The target is phosphoglycolate phosphatase from a bacterium of the PVC group.

Target sequence: MKWLLVFDLDGTLIDSRADLAGAVNRVRKEFGVAPLSLERVTSFIGDGIAKLVERSFADVEVDGDVVLERYRVVYGEQSVNHTLLYPGVREGLERLVKAGMRCAVLTNKPGAVSRAILEKLELMDCLRGVVGAEDGFALKPSPAGLISLMNRMGVEPEHCWMVGDHHTDLLAGEAAGVRTAFAAYGFGTTGGAKPTAHFASFSDGVEYFLRT

Starting minibinder, 74 residues: SELEDLSPDEQEEERAARLERAQERLEDLKFFFAMHKKAYKANGGKGKERYLKGKAVFERLIRKTEKKIKRLQQ

Structure prediction before any mutation:
């Protein structure tokens, strides 16, 4: 089957926890407050930068817009310091593309920094599109970005998958009428959603799509 | 690279496939850049600094892809 495969970024293609938490804690230090644990910051990832900042600074009486802008600058300076691809991602995407599949990214992370990360990690050559926050579509769990990618490529929902490690991914796929796959190797949760497939690793997902 | 492990005919087929994919990516980048511009205008020009940062990323990616296409065309 020649699928359109739409992937989340954080927790699916990249492990970005260290850089996201690092940026949170640099900004917290600027405001004179104690750092949060990696685990605590990780629990805030998936609903976009505004929610990440809101939750990460809930204990601090500061202007939310000021903190958000500081976080954007700080994270933009360090977005790839410790961020790694999950095992098998580059090779797996190359295999999927060579097999005639189309791959794209749909993320609640700002689109500009997402494209910069993907460029630095040398994945842009495998992708037909990257849609992130501030690219003109409502965030996941809205299906808007996913529908935009399907329309761009002329793909019906039955030939598309949404792959991610967070409930917003699964809900966006369901709302768009596409099959969903849960990246169990990431750091999010299903939130009670019922995906079509579960992948214990990115490579397991690649093998699944190649045989299906 | 795995290209050097291919026969001459297979190397040319792979180069042509890479060229076609690069051309498709260039058209995708141009399309999504246009959408980035439309979203900014539809929002009444709010967030100009963020818009300009996104514009710069698109322009860099387009330039890189154009250079790749030229190299693959020889």
């Amino acid at each position: 089957m020649k699928w359109l495969l739409v992937f989340d970024l954080d927790g699916t293609l990249i492990d970005s926890r260290a850089d996201l938490a690092g940026a949170v804690n640099r900004v917290r230090k600027e405001f004179g407050v104690a750092p949060l644990s990696l685990e605590r910051v990780t629990s805030f990832i998936g609903d976009g930068i505004a929610k990440l900042v809101e939750r990460s600074f809930a204990d601090v009486e500061v202007d939310g817009d000021v903190v958000l802008e500081r976080y954007r600058v700080v994270y933009g300076e360090q977005s790839v310091n410790h961020t790694l691809l999950y095992p098998g991602v580059r090779e797996g995407l190359e295999r999927l593309v060579k097999a005639g599949m189309r791959c794209a990214v749909l993320t609640n992370k700002p689109g500009a920094v997402s494209r910069a990360i993907l460029e630095k990690l040398e994945l842009m050559d495998c992708l037909r599109g990257v849609v992130g926050a501030e690219d003109g579509f409502a965030l996941k769990p809205s299906p808007a970005g996913l529908i935009s990618l399907m329309n761009r490529m002329g793909v019906e929902p039955e030939h598309c998958w949404m792959v991610g490690d967070h409930h917003t991914d699964l809900l966006a796929g369901e709302a768009a009428g596409v099959r969903t796959a849960f990246a169990a190797y990431g750091f999010g949760t299903t939130g009670g959603a019922k995906p079509t497939a579960h992948f214990a690793s990115f490579s397991d997902g690649v093998e699944y799509f190649l045989r299906t | 690279s795995e290209l050097e492990d291919l026969s001459p005919d297979e190397q040319e087929e792979e180069r042509a496939a890479r060229l076609e994919r690069a051309q498709e990516r260039l058209e995708d980048l141009k399309f999504f850049f246009a959408m980035h511009k439309k979203a900014y205008k539809a929002n009444g020009g709010k967030g100009k600094e963020r818009y300009l940062k996104g514009k710069a990323v698109f322009e860099r990616l387009i330039r890189k892809t154009e250079k790749k296409i030229k190299r693959l065309q020889q």

The site spans target helices and loops, mixing charged residues such as Arg115, Glu119, Asp125, Arg128 and Arg152 with nonpolar ones such as Met124, Val131 and Phe137. The binder meets it with two helices. All structures and outcomes here are computed rather than measured, so read every effect on binding as a prediction.

Problem: What does R50K, in the binder's second helix, do to the starting design?

Solution: It is predicted to be neutral, and Arg50 stays. Arginine forms salt bridges with target Glu69 and Glu134 while resting against the like-charged Arg72. Lysine keeps only the Arg72 contact, which suggests that those bridges add little.

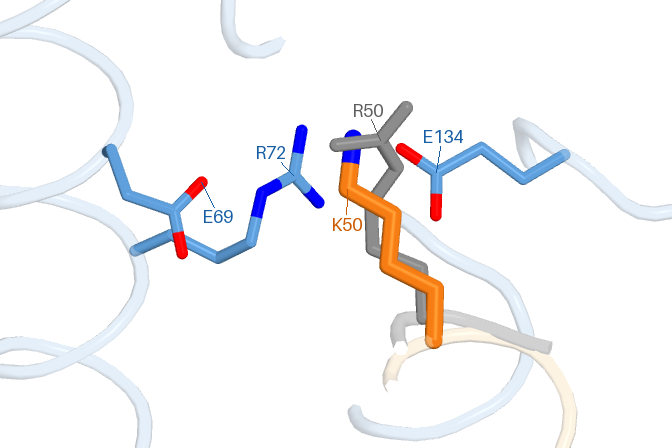
R50K near target Glu69, Arg72 and Glu134, with the old side chain gray, the new one orange and target residues blue. In every panel, a dashed line is a polar contact in that particular model; the text goes by what most predictions agree on, which may be fewer bonds.

Problem: How does the binder fare with L3M in a loop and V57T in the second helix?

Solution: It ranks better and becomes the best design so far. Neither leucine nor methionine at position 3 holds a steady target contact. Val57 lies against target Arg115, whereas the similarly sized but polar threonine only grazes Arg115 and Glu119. A hydroxyl may suit these charged surroundings, but neither change can be credited alone.

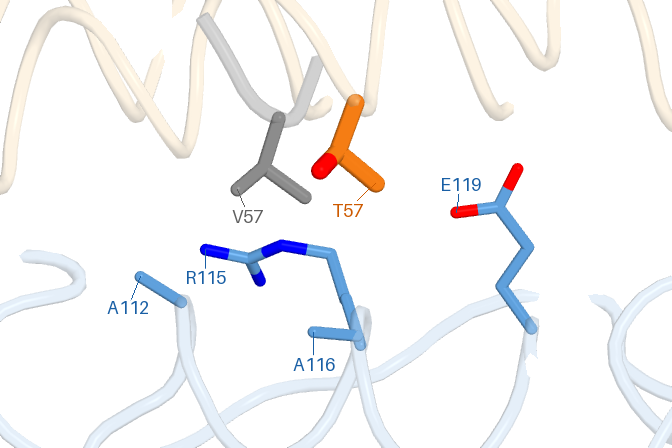
V57T beside target Arg115 and Glu119.

Problem: What happens when that second-helix position changes again, with T57H?

Solution: The design ranks far worse, so Thr57 remains. Threonine's light contact with target Arg115 and Glu119 gives way to a binder that cannot be placed reliably. The histidine ring may be too bulky for a spot that accepts valine and threonine.

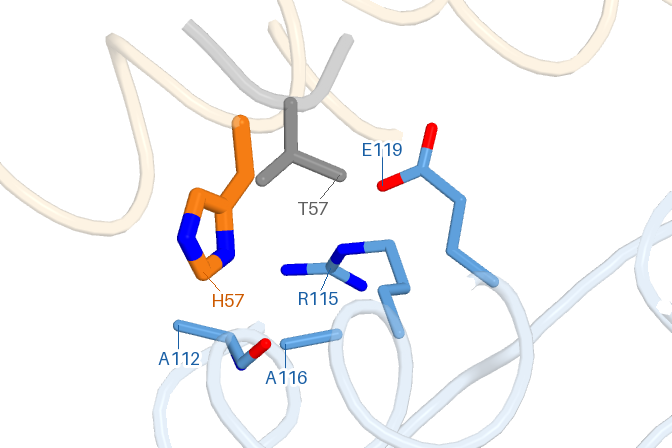
T57H with target Ala112, Arg115, Ala116 and Glu119.

Problem: Does E2D, which shortens an acidic side chain in the binder's N-terminal loop, matter?

Solution: The ranking hardly moves, and Glu2 is kept. Glutamate makes a salt bridge with target Lys98, while aspartate finds no lasting partner, so this bridge appears dispensable.

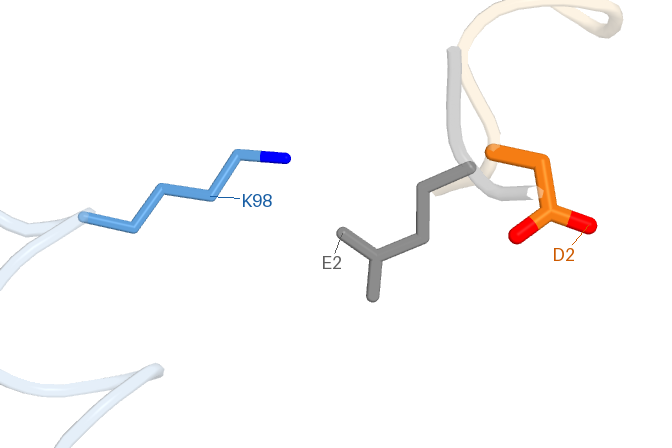
E2D near target Lys98.

Problem: What comes of pairing R25W in the first helix with T57K in the second?

Solution: The pair is predicted to be strongly deleterious and is dropped. Binder Arg25 had rested on target Asp125, pairing with its charge and hydrogen bonding to its backbone, while Thr57 brushed target Arg115 and Glu119. The new design has no dependable bound arrangement, and either change could be responsible.

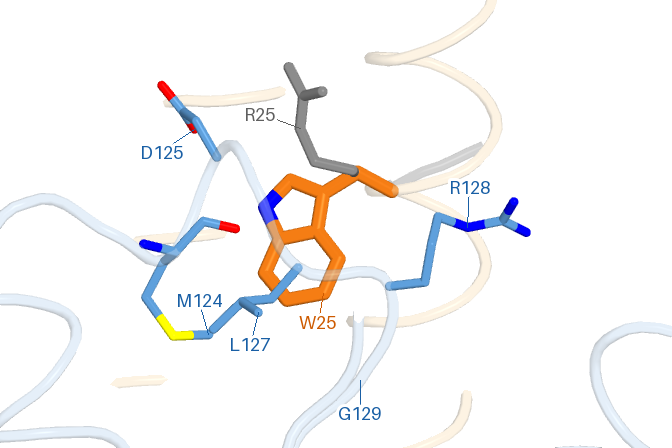
R25W laid onto the earlier design's pose, near target Met124, Asp125 and Arg128.

Problem: How does R25K, which keeps the positive charge, compare with the best design so far?

Solution: It ranks far worse, and Arg25 stays. Where arginine engages both the side chain and backbone of target Asp125, lysine leaves the binder's placement uncertain. Positive charge alone is apparently not enough here.

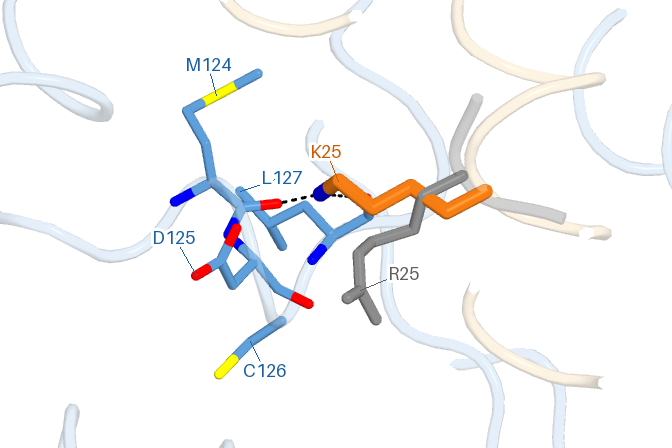
R25K beside target Met124, Asp125 and Leu127.

Problem: What is the effect of E24A, one position earlier in the first helix?

Solution: The predicted effect is strongly deleterious, so Glu24 is retained. Glutamate lies along target Arg128 and forms a salt bridge with it, but alanine scarcely reaches it. Losing both charge pairing and packing probably accounts for the drop.

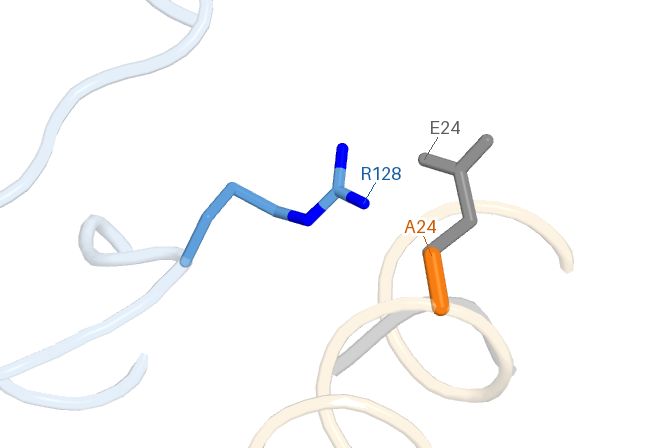
E24A next to target Arg128.

Problem: What if E2Q replaces the acid in the binder's loop with an amide?

Solution: This design ranks about the same and is not adopted. Glutamine gives up the salt bridge to target Lys98 and makes no steady contact in its place. As with aspartate, the loss seems to cost little.

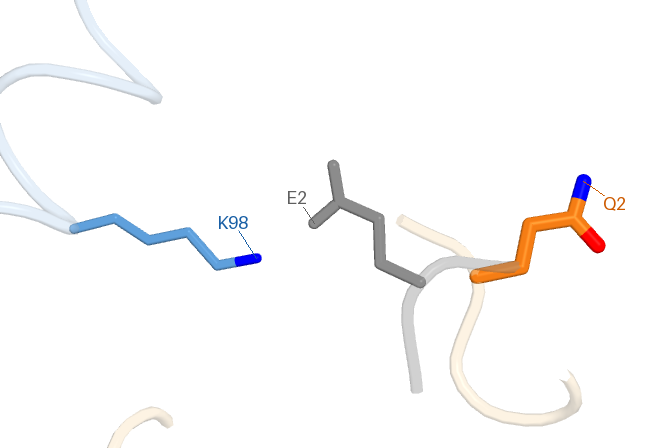
E2Q near target Lys98.

Problem: How does the design respond to A39Q in the first helix?

Solution: The change is predicted to be beneficial and is carried forward. Alanine touches target Asp135, and the longer glutamine reaches Gly136 as well. Binder Thr57 also settles against target Arg115. A polar side chain with more reach plausibly covers this target loop better.

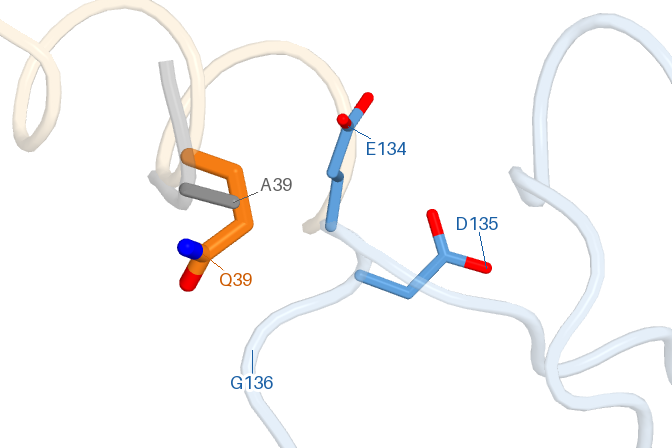
A39Q beside target Glu134, Asp135 and Gly136.

Problem: With Gln39 in place, what does the charge reversal R25E do?

Solution: It ranks far worse and is discarded. Arginine had packed against target Asp125 and hydrogen bonded to its backbone, whereas the glutamate design finds no convincing position on the target. Repulsion between the acids may contribute, though the lysine result suggests that charge is not the whole story.

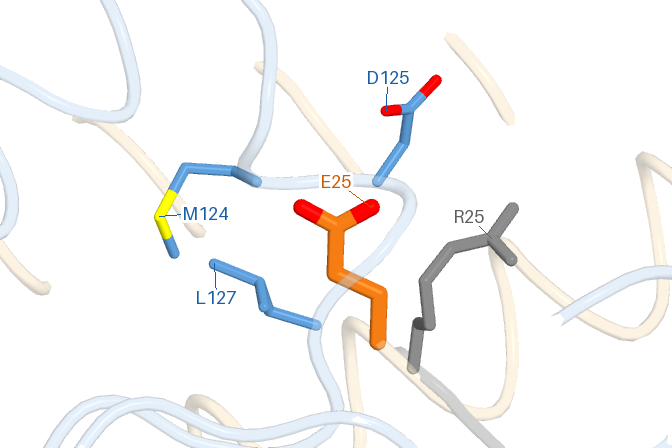
R25E with target Met124, Asp125 and Leu127.

Problem: Where does a design with L61A, in the second helix, rank?

Solution: It ranks far worse, and Leu61 stays. Leucine nestles against target Glu119 and Met124, but with alanine the modelled complex becomes unreliable. A lone methyl group probably cannot supply the nonpolar packing that leucine offers the methionine.

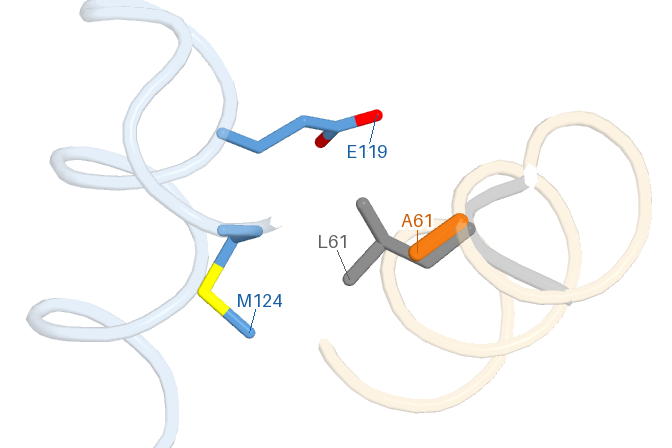
L61A overlaid on the earlier design's pose, with target Glu119 and Met124.

Problem: What follows from R50P in the second helix?

Solution: A strongly deleterious effect is predicted, so Arg50 is kept. Arginine bridges to target Glu69 and sits near Arg72, while proline merely skims target Ala112. Because lysine also loses the bridge without penalty, the likelier cause is proline itself, which lacks the backbone NH used in helical hydrogen bonding.

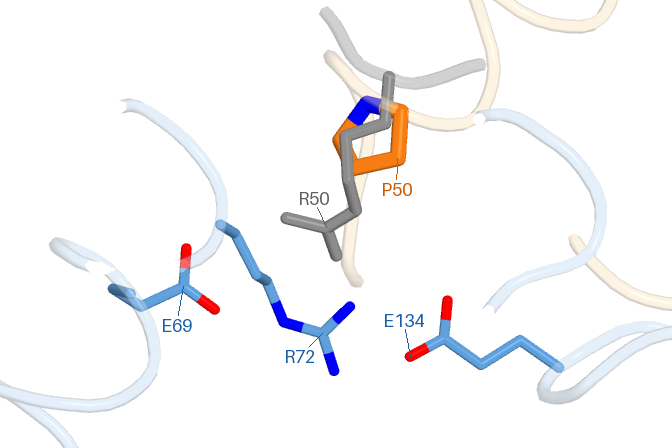
R50P near target Glu69, Arg72 and Glu134.

Problem: What does adding a hydroxyl through F58Y, also in the second helix, do?

Solution: The design ranks worse, and Phe58 remains. Both rings lie against target Arg115, and tyrosine adds a hydrogen bond to it. However, binder Gln39 loses its packing with target Asp135, as does binder Thr57 with Arg115. Accommodating the hydroxyl may disturb the fit by more than the new bond is worth.

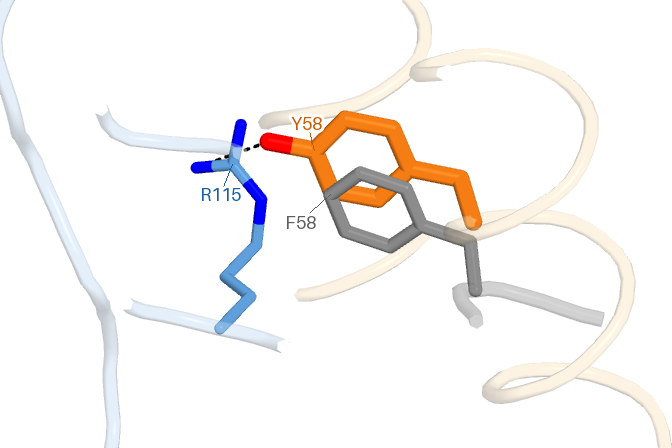
F58Y beside target Arg115.

Problem: How does H36Y, an exchange of rings in the first helix, turn out?

Solution: It ranks better, and Tyr36 joins the best design so far. Histidine makes only glancing contact with target Arg115, whereas tyrosine rests on target Ala112. The larger ring probably fills space beside that small nonpolar residue.

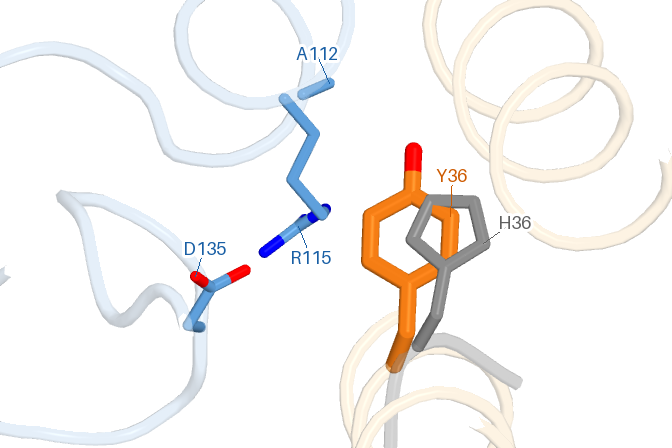
H36Y with target Ala112, Arg115 and Asp135.

Problem: What about D28W in the same helix?

Solution: This change is predicted to be strongly deleterious and is left behind. Binder Asp28 sits against target Arg128 and forms salt bridges with it and Arg152. With tryptophan, no trustworthy placement emerges. A small acid seems to suit these arginines much better than a bulky, uncharged ring.

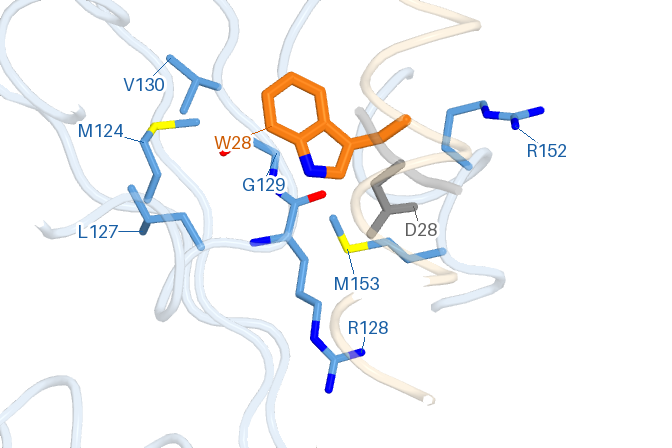
D28W among target residues including Arg128, Arg152 and Met153.

Problem: How does R25I, which brings a branched nonpolar side chain to the first helix, fare?

Solution: It is predicted to be neutral, so Arg25 stays. Isoleucine loses the hydrogen bond to the backbone of target Asp125 but still packs against that residue. Neither that bond nor the positive charge therefore seems essential, at least in a binder that now carries Tyr36 and Gln39. The contacts do not explain why lysine fares so much worse in the earlier design.

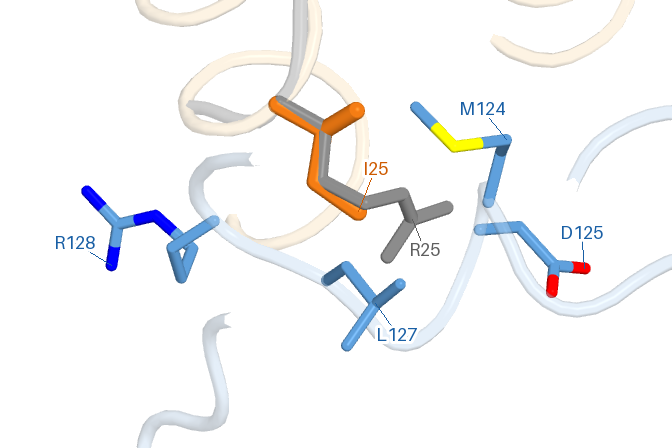
R25I near target Met124, Asp125, Leu127 and Arg128.

Problem: What results from combining M35Y in the first helix with R60E in the second?

Solution: The combination ranks far worse, and neither change is kept. Tyr35 preserves methionine's contact with target Phe137 and adds packing and a backbone hydrogen bond to Gly136. Glu60 loses arginine's salt bridge to target Glu119 and has no stable contact. Elsewhere, binder Lys64 now pairs with Glu119, and binder Leu61 touches target Arg115. Placing an acid near Glu119 may outweigh these gains, but the two changes are not tested separately.

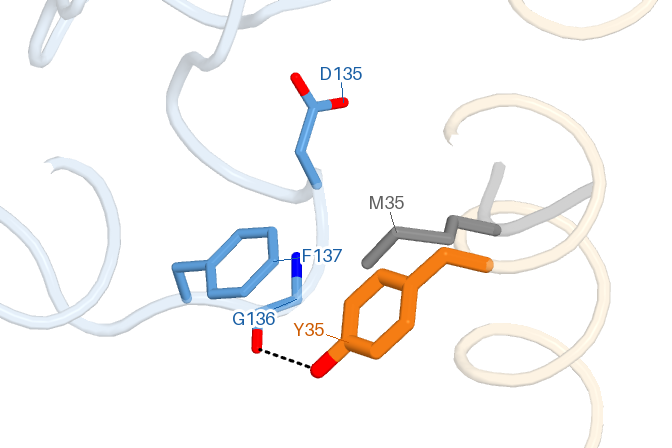
M35Y beside target Asp135, Gly136 and Phe137.

The best design overall carries L3M, H36Y, A39Q and V57T. It ranks far better than the start, and its interface is predicted with confidence.

Final sequence: SEMEDLSPDEQEEERAARLERAQERLEDLKFFFAMYKKQYKANGGKGKERYLKGKATFERLIRKTEKKIKRLQQ

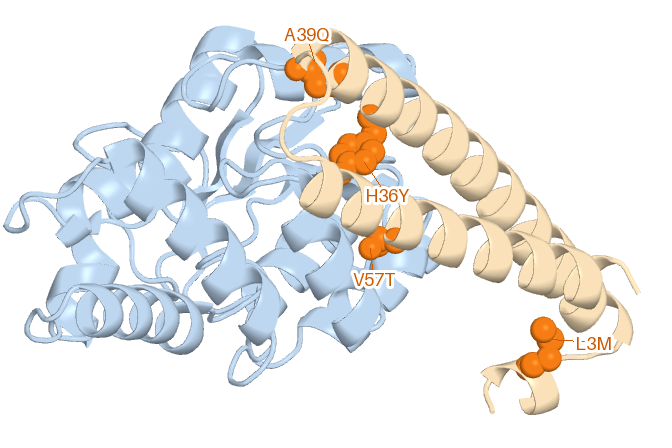
The whole final complex, with the target pale blue, the binder pale orange and side chains that differ from the start as orange spheres.

On the binder's first helix, the predictions favor acids at positions 24 and 28, both facing target Arg128, with Asp28 also reaching target Arg152. They favor tyrosine at 36 against target Ala112, and glutamine at 39 against target Asp135 and Gly136. Binder Phe31, Phe32 and Met35 supply packing around target Arg152, Val131 and Phe137, though none is tested alone. Position 25, beside target Asp125, accepts arginine or isoleucine, while lysine and glutamate fare poorly.

On the second helix, the predictions favor a small residue such as threonine at 57 and phenylalanine at 58 beside target Arg115, with leucine at 61 against target Met124. More tentatively, they favor arginine at 60 opposite target Glu119. Salt bridges from binder positions 2 and 50 appear optional. The changes to avoid are those that remove the acids facing Arg128, trim Leu61 to alanine, or introduce proline at 50, histidine at 57 or tyrosine at 58.